The target is the large ribosomal subunit protein uL24 from Chlamydiota.

Target sequence: MKLNRSRKLRQGDKVVVIAGNSKGQTGTILRIAEDRVVVQGVNLRKKHVRPTQENPKGGILEIEKSIHLSNVMACDEEGNAVKLKHKVDSKGEKQLVFTQNGKETVFRSVKKQSAS

Starting minibinder sequence: GSREERRAALRRTLERVARRGAEAAARWLEANREEFGMSDADVEWFAMLLRRYPNRGLRAEAAAYLVDDFFEDQ

Co-folded model of the target and the binder:
Amino acid sequence: MKLNRSRKLRQGDKVVVIAGNSKGQTGTILRIAEDRVVVQGVNLRKKHVRPTQENPKGGILEIEKSIHLSNVMACDEEGNAVKLKHKVDSKGEKQLVFTQNGKETVFRSVKKQSAS
Amino acid sequence: GSREERRAALRRTLERVARRGAEAAARWLEANREEFGMSDADVEWFAMLLRRYPNRGLRAEAAAYLVDDFFEDQ
């Protein structure tokens, strides 16, 4: 089980799907639990709701279904998959960074609001 | 209670409460989550999804979908 890769990702991270039926799609992580992830706009399930007395216009439900964490990677602003690694900045704060064409870019800080 | 009985009970009640509002559904889920094996993250996800649908009929349908999805992933 490759939990180390999944432990770098958290709610709010931008990811690209690298395998499965949603391959190539990008989005922001809405929820991570164990080995599954819900990504905004990814793996959408659409259900047409027929008109009823309670809901005379009907409508469409669009709800993300989870996908396996092994099917996603962090991505840059253009949707290209990147490999994250830890780095400590000059203040001693942990960062997640990635390298593209010899250039290192900060993905985000690792620090959480209520540090423990 | 069998898995199917827990699923049916959750769906029936959550549909009803979700018609009243997403926050009413969230509060009910918080109070009852252990009975259905739901984590805090599961409750938060349900609440987020239900808030997408201000129409009470659509919100109830979303609730039913979420229950089915939750039990498929168990």

Every structure and outcome here is a computed prediction, with no measurement of affinity behind it.

What happens when the starting binder takes L58G and E72D, both in helix 4? The design ranks far worse and is set aside. Originally, the binder's Leu58 rests against target Val49, Gly59 and Leu61, and its Glu72 forms a salt bridge with target Lys65. The mutated binder cannot be placed reliably on the target at all. Glycine removes a hydrophobic side chain and tends to destabilize helices, so it is the likelier cause, though the shorter acid may contribute.

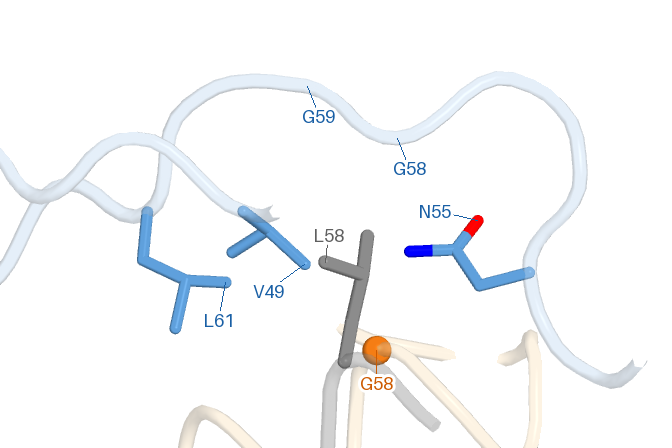
L58G near target Val49, Gly59 and Leu61, with the old side chain in gray, the new one in orange and target residues in blue. Only one of the repeated predictions is pictured each time, with dashes for its possible hydrogen bonds; the description keeps to bonds found in a majority of the models.

What about G57V, one residue earlier in the same helix? It ranks better than the start and becomes the best design so far. Glycine only grazes Glu54 and Asn55 in a target loop, whereas valine settles against both. The added carbons probably fill space that was left open beside the loop.

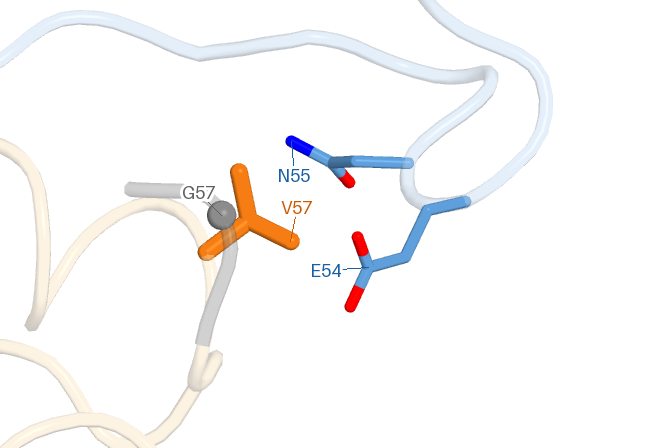
G57V beside target Glu54 and Asn55.

With Val57 in the binder, how does the neighboring mutation R56I fare? It is predicted to be tolerated, with no real change in rank, and is not kept. Arginine lies along target Glu54 and pairs with its charge; isoleucine finds no lasting partner. Elsewhere, binder Glu44 gains a hydrogen bond to target Gln11. Either that bond compensates, or the salt bridge contributes little.

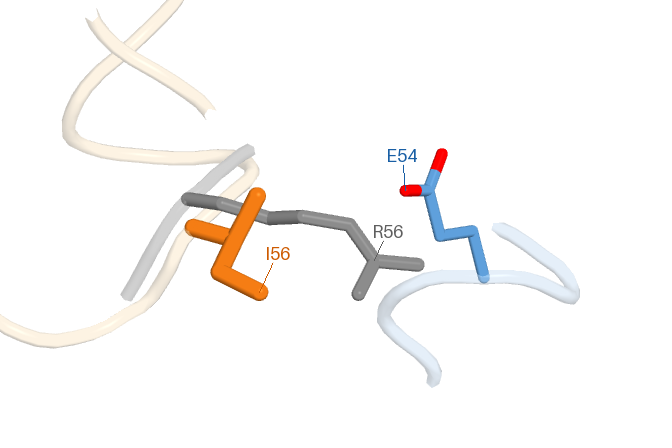
R56I with target Glu54.

Suppose we combine M48V in helix 3 with D69Q in helix 4? This design outperforms the best so far in silico by a wide margin, and both mutations carry forward. Binder Met48 brushes target Gln11 and Leu30, while valine has no consistent contact. Binder Asp69 forms a salt bridge with target Lys65, while glutamine only skims that lysine and target Arg31.

Those local losses hardly explain a gain. The new contacts lie elsewhere: the backbone of binder Ala41 hydrogen-bonds to target Gln11, and binder Phe70 leans on target Arg31. The pair may let the helices seat more favorably, but neither mutation can be credited alone.

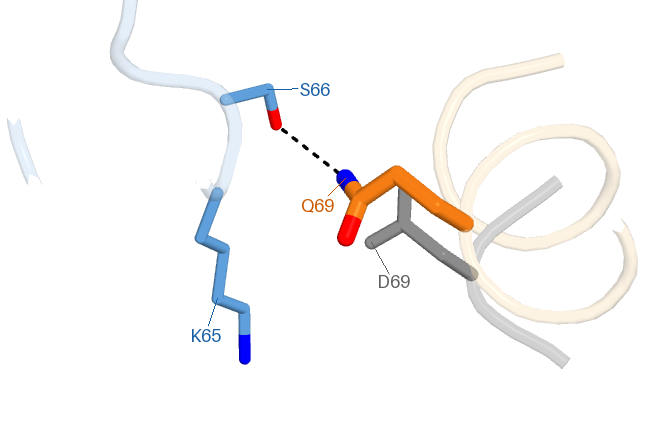
D69Q near target Lys65 and Ser66.

On this new background, what does R56L do in helix 4? It ranks about the same, so arginine stays. Leucine gives up the salt bridge to target Glu54 and keeps only a glancing contact with it. Since isoleucine behaves similarly, this charge pair looks dispensable.

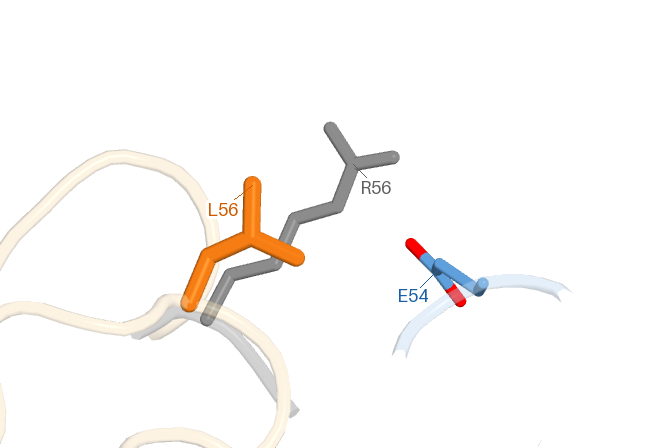
R56L with target Glu54.

How does the binder respond to R52I in helix 3 together with Y65V in helix 4? The pair is predicted to be tolerated but offers no advantage, and is not adopted. Binder Arg52 hydrogen-bonds to the backbone of target Glu62 and forms a salt bridge with target Glu64, and isoleucine replaces neither interaction. At binder position 65, valine meets target Ile63 as tyrosine does, suggesting that a small hydrophobic side chain suffices. The contacts do not explain why losing the arginine costs so little.

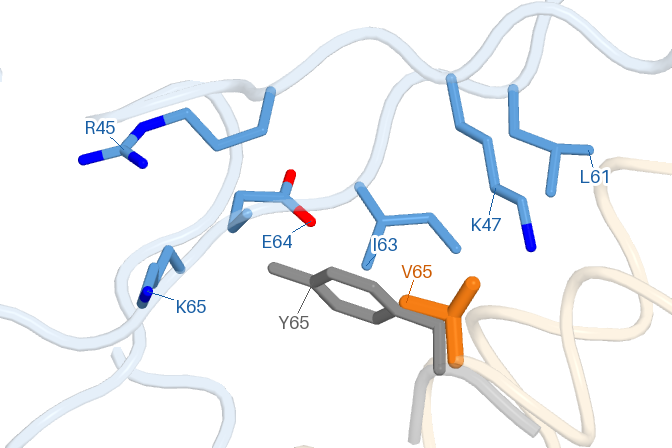
Y65V among target Lys47, Leu61, Ile63 and nearby residues.

What would you expect from E61R and F70E, both in helix 4? They are predicted to be severely damaging and are dropped. Arginine at binder position 61 still lies against target Val49, but it replaces a salt bridge to target Lys47 with a like charge that may repel. Glutamate at binder position 70 trades ring packing against target Arg31 for a salt bridge to it. Meanwhile, binder Asp73 loses its hold on target Arg31 and Arg36, and binder Ala41 loses its bond to target Gln11. The new acid may compete with the binder's Asp73 for the same arginine, although the two mutations cannot be separated.

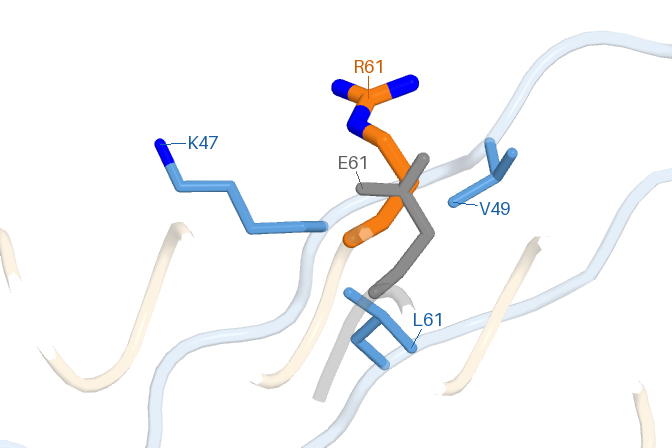
E61R near target Lys47, Val49 and Leu61.

Where does Y53K, in the loop between helices 3 and 4, leave the design? It ranks far worse, and tyrosine is retained. The tyrosine sits against target Leu61 and hydrogen-bonds to the backbone of target Glu62, while lysine makes no persistent contact. The binder also shifts: its Ala41 loses the bond to target Gln11, its Leu49 leaves target Ile63, and its Arg52 releases the backbone of target Glu62. With only one mutation involved, we can infer that this tyrosine helps position the binder on the target strand, offering a rigid ring that flexible lysine cannot imitate.

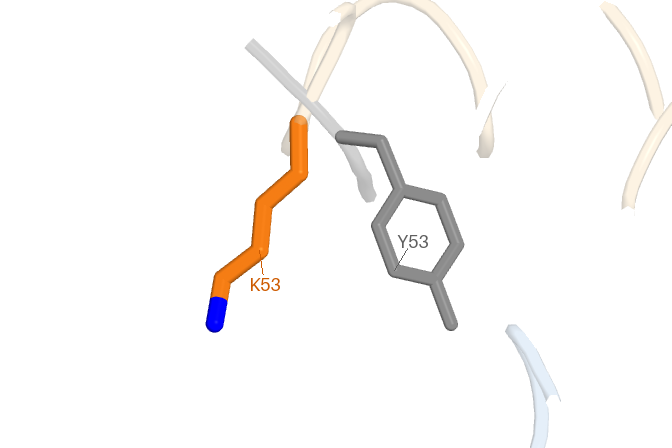
Y53K, with the old binder superimposed on the new pose.

What follows from placing R56D and D73V at opposite ends of helix 4? The design underperforms in silico and is left behind. Aspartate at binder position 56 loses the salt bridge to target Glu54 and may be repelled by it. Binder Asp73 pairs with target Arg31, lies against target Arg36 and hydrogen-bonds to target Ser66; valine offers only packing, against target Ala33 and Arg36. A new bond from the backbone of binder Phe70 to target Arg31 apparently does not compensate. Since binder Arg56 can be replaced without penalty, suspicion falls on the added negative charge or the lost polar contacts of binder Asp73.

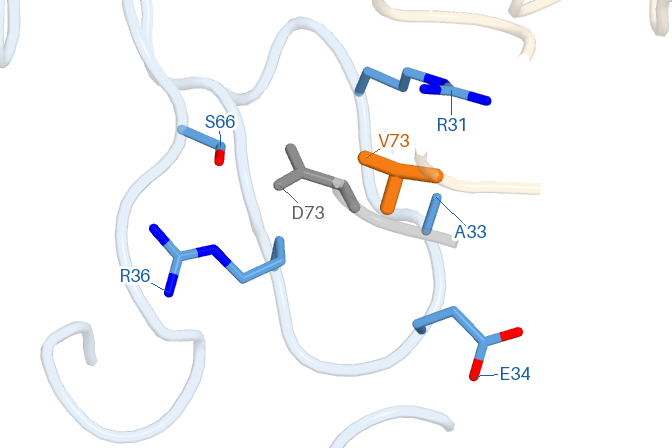
D73V near target Arg31, Ala33, Arg36 and Ser66.

How do W45A in helix 3 and Y65I in helix 4 work out together? They are predicted to be advantageous, and this becomes the best design so far. The tryptophan covers target Leu30 and Arg31, whereas alanine scarcely reaches them or target Gln11. Isoleucine keeps the tyrosine's contact with target Ile63 and adds target Lys47. Around them, binder Leu49 moves from target Ile63 to target Leu30, and binder Asp42 loses its salt bridge to target Arg31. Plausibly, leucine takes over surface vacated by tryptophan while isoleucine suits the nonpolar parts of the strand side chains, but the gain belongs to the pair.

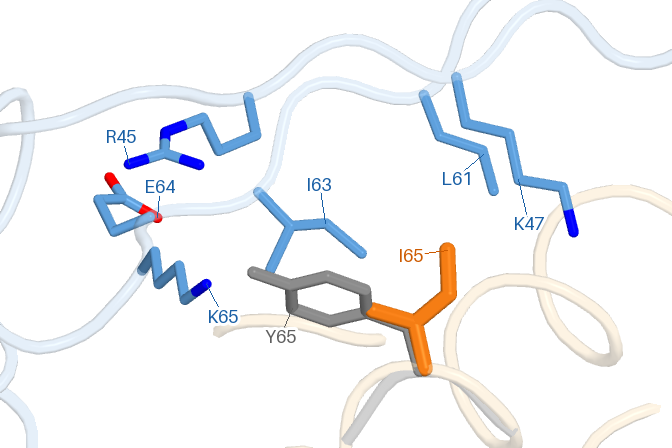
Y65I among target Lys47, Leu61, Ile63 and nearby residues.

What if helix 4 now takes L58H and E72W? The design ranks worse, so neither is kept. Histidine preserves leucine's contacts with target Val49 and Leu61, loses target Gly59, and adds hydrogen bonds to target Asn55 and the backbone of target Gly58. Binder Glu72 is by now only just within reach of target Lys65, and tryptophan finds no regular partner. Binder Asp73 gains packing against target Arg31 as binder Phe70 loses it, and binder Arg52 loses its bond to the backbone of target Glu62. New hydrogen bonds evidently do not guarantee improvement. This largely nonpolar patch may prefer leucine, though tryptophan could share the blame.

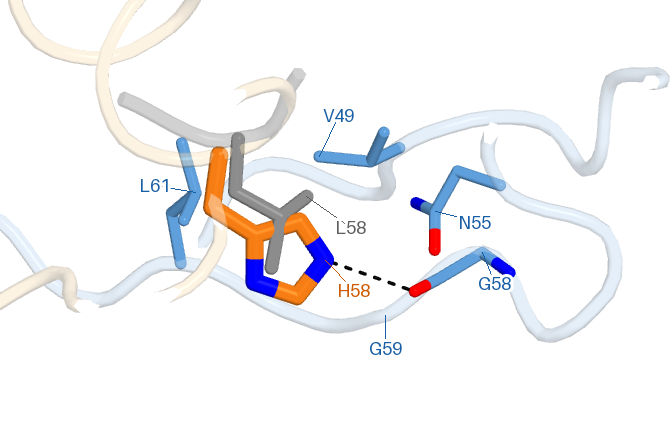
L58H near target Val49, Asn55, Gly58, Gly59 and Leu61.

What is the effect of D42M with R52D, both in helix 3? The design underperforms badly in silico and is discarded. Methionine lies against target Arg31, which the original aspartate hardly reaches. Aspartate at binder position 52, however, loses arginine's interactions with target Glu62 and Glu64. Binder Ala41 and Leu49 also let go of target Gln11 and Leu30, respectively. Because the earlier design containing R52I is tolerated, placing an acid beside an acidic strand seems a better explanation than losing arginine, although methionine is not ruled out.

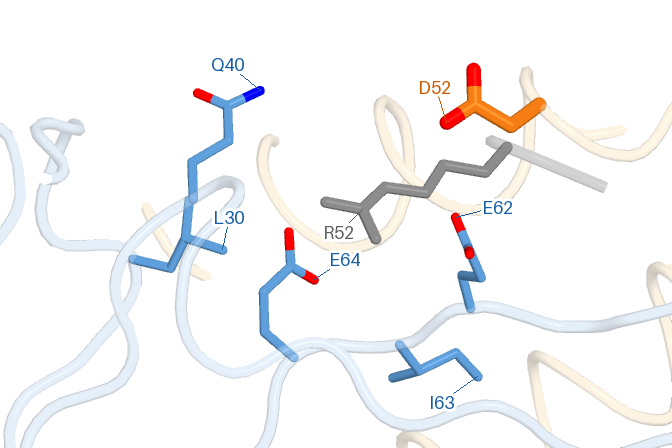
R52D near target Glu62, Ile63 and Glu64.

And R56Y with D73N, again at the ends of helix 4? This pair ranks far worse and is not carried forward. Tyrosine rests on target Glu54 in place of the salt bridge. Asparagine, though close to aspartate in size, makes only faint contact around target Arg31, Arg36 and Ser66. Both designs that remove the charge of binder Asp73 fall in rank, which suggests that this basic patch favors an acid. Both also alter binder position 56, so the inference is not clean.

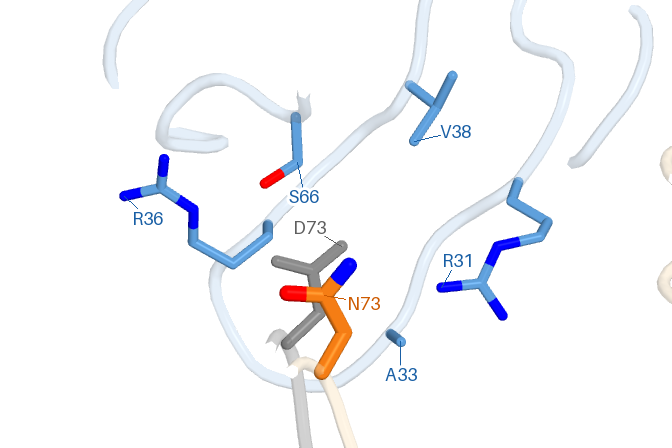
D73N near target Arg31, Arg36 and Ser66.

What does Q69R in helix 4 do by itself? It is predicted to be tolerated, ranking level with the best design so far, which keeps its glutamine. That glutamine touches the target only lightly. Arginine hydrogen-bonds to the backbone of target Ile63 and Glu64 and stretches along target Ile63 and Lys65. At target Arg31, binder Ala45 gains contact while binder Phe70 loses it. These changes may offset one another, as might the cost of immobilizing a long side chain.

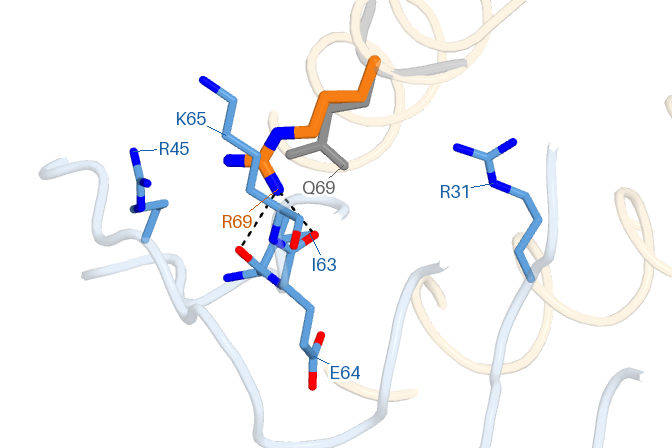
Q69R near target Arg31, Ile63, Glu64 and Lys65.

How do R19Q in helix 1 and E44D in helix 3 compare with the residues they replace? The rank is essentially unchanged, and neither is adopted. Glutamine reduces a salt bridge with target Glu54 to a passing touch, and either acid at binder position 44 merely brushes target Gln11. Binder Phe70 again comes away from target Arg31. Here too, charge pairing with target Glu54 seems to matter little.

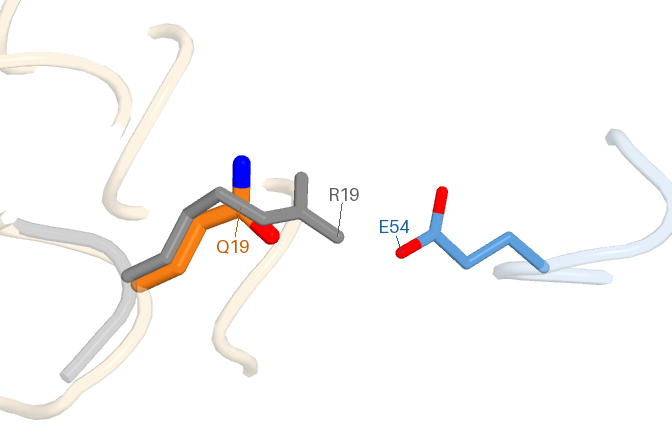
R19Q with target Glu54.

What comes of putting two phenylalanines into helix 4, through E61F and L66F? The combination is predicted to be tolerated, without displacing the best design so far. Binder Phe61 gives up glutamate's salt bridge with target Lys47 but lies against target Lys47, Val49 and Leu61. Binder Phe66 reaches target Arg31, whereas leucine only grazes target Ile63. Binder Leu49 returns from target Leu30 to target Ile63, and binder Phe70 leaves target Arg31. Nonpolar contact may stand in for the lost charge pair, consistent with the idea that the problem with E61R, if any, is its positive charge.

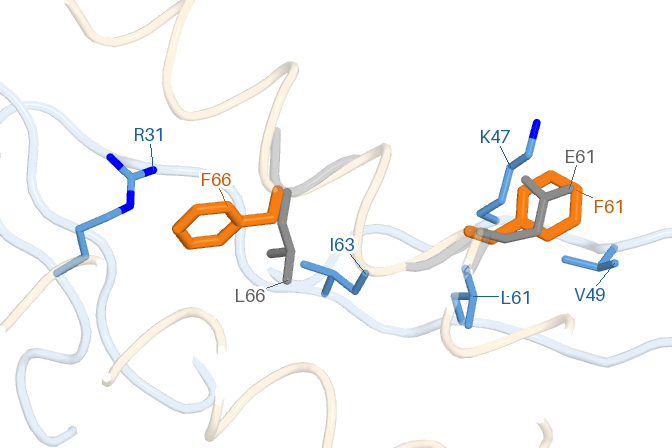
E61F and L66F with target Arg31, Lys47, Val49, Leu61 and Ile63.

The best design overall carries W45A, M48V, G57V, Y65I and D69Q. It ranks far better than the start, and its interface is predicted with confidence.

Final sequence: GSREERRAALRRTLERVARRGAEAAARWLEANREEFGMSDADVEAFAVLLRRYPNRVLRAEAAAILVDQFFEDQ

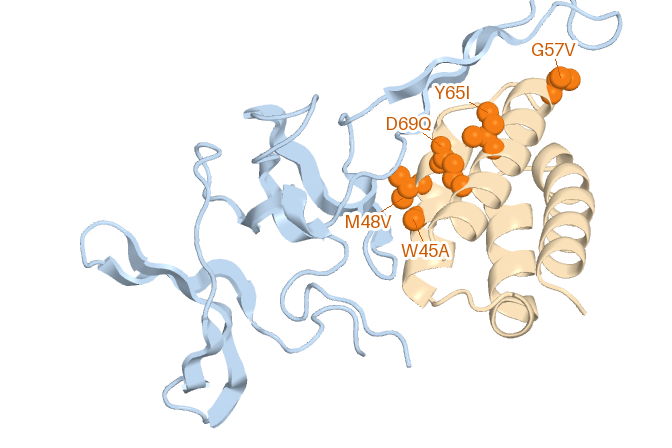
The whole final complex, with the target in pale blue, the binder in pale orange and side chains that differ from the start as orange spheres.

So what does this target want from a binder? The predictions favor a hydrophobic center laid across its strands. The clearest case is binder Tyr53, which combines ring packing against target Leu61 with a hydrogen bond to the target backbone. Beside it, they favor valine over glycine at binder position 57, against the target's Glu54 and Asn55 loop. Paired mutations suggest leucine at binder position 58 for target Val49, Gly59 and Leu61, and isoleucine at binder position 65 for target Lys47 and Ile63, accompanied by a small residue at binder position 45. Binder Val48 and Gln69 are favored together, and an acid at binder position 73 appears to suit target Arg31, Arg36 and Ser66.

The predictions disfavor lysine at binder position 53. With less certainty about individual causes, they also disfavor binders with glycine or histidine at 58, an acid at 52, a neutral residue at 73, or arginine at 61 combined with glutamate at 70. Individual salt bridges to target Glu54 appear optional, so the predictions favor preserving the nonpolar center and avoiding like charges across the interface over simply adding polar contacts.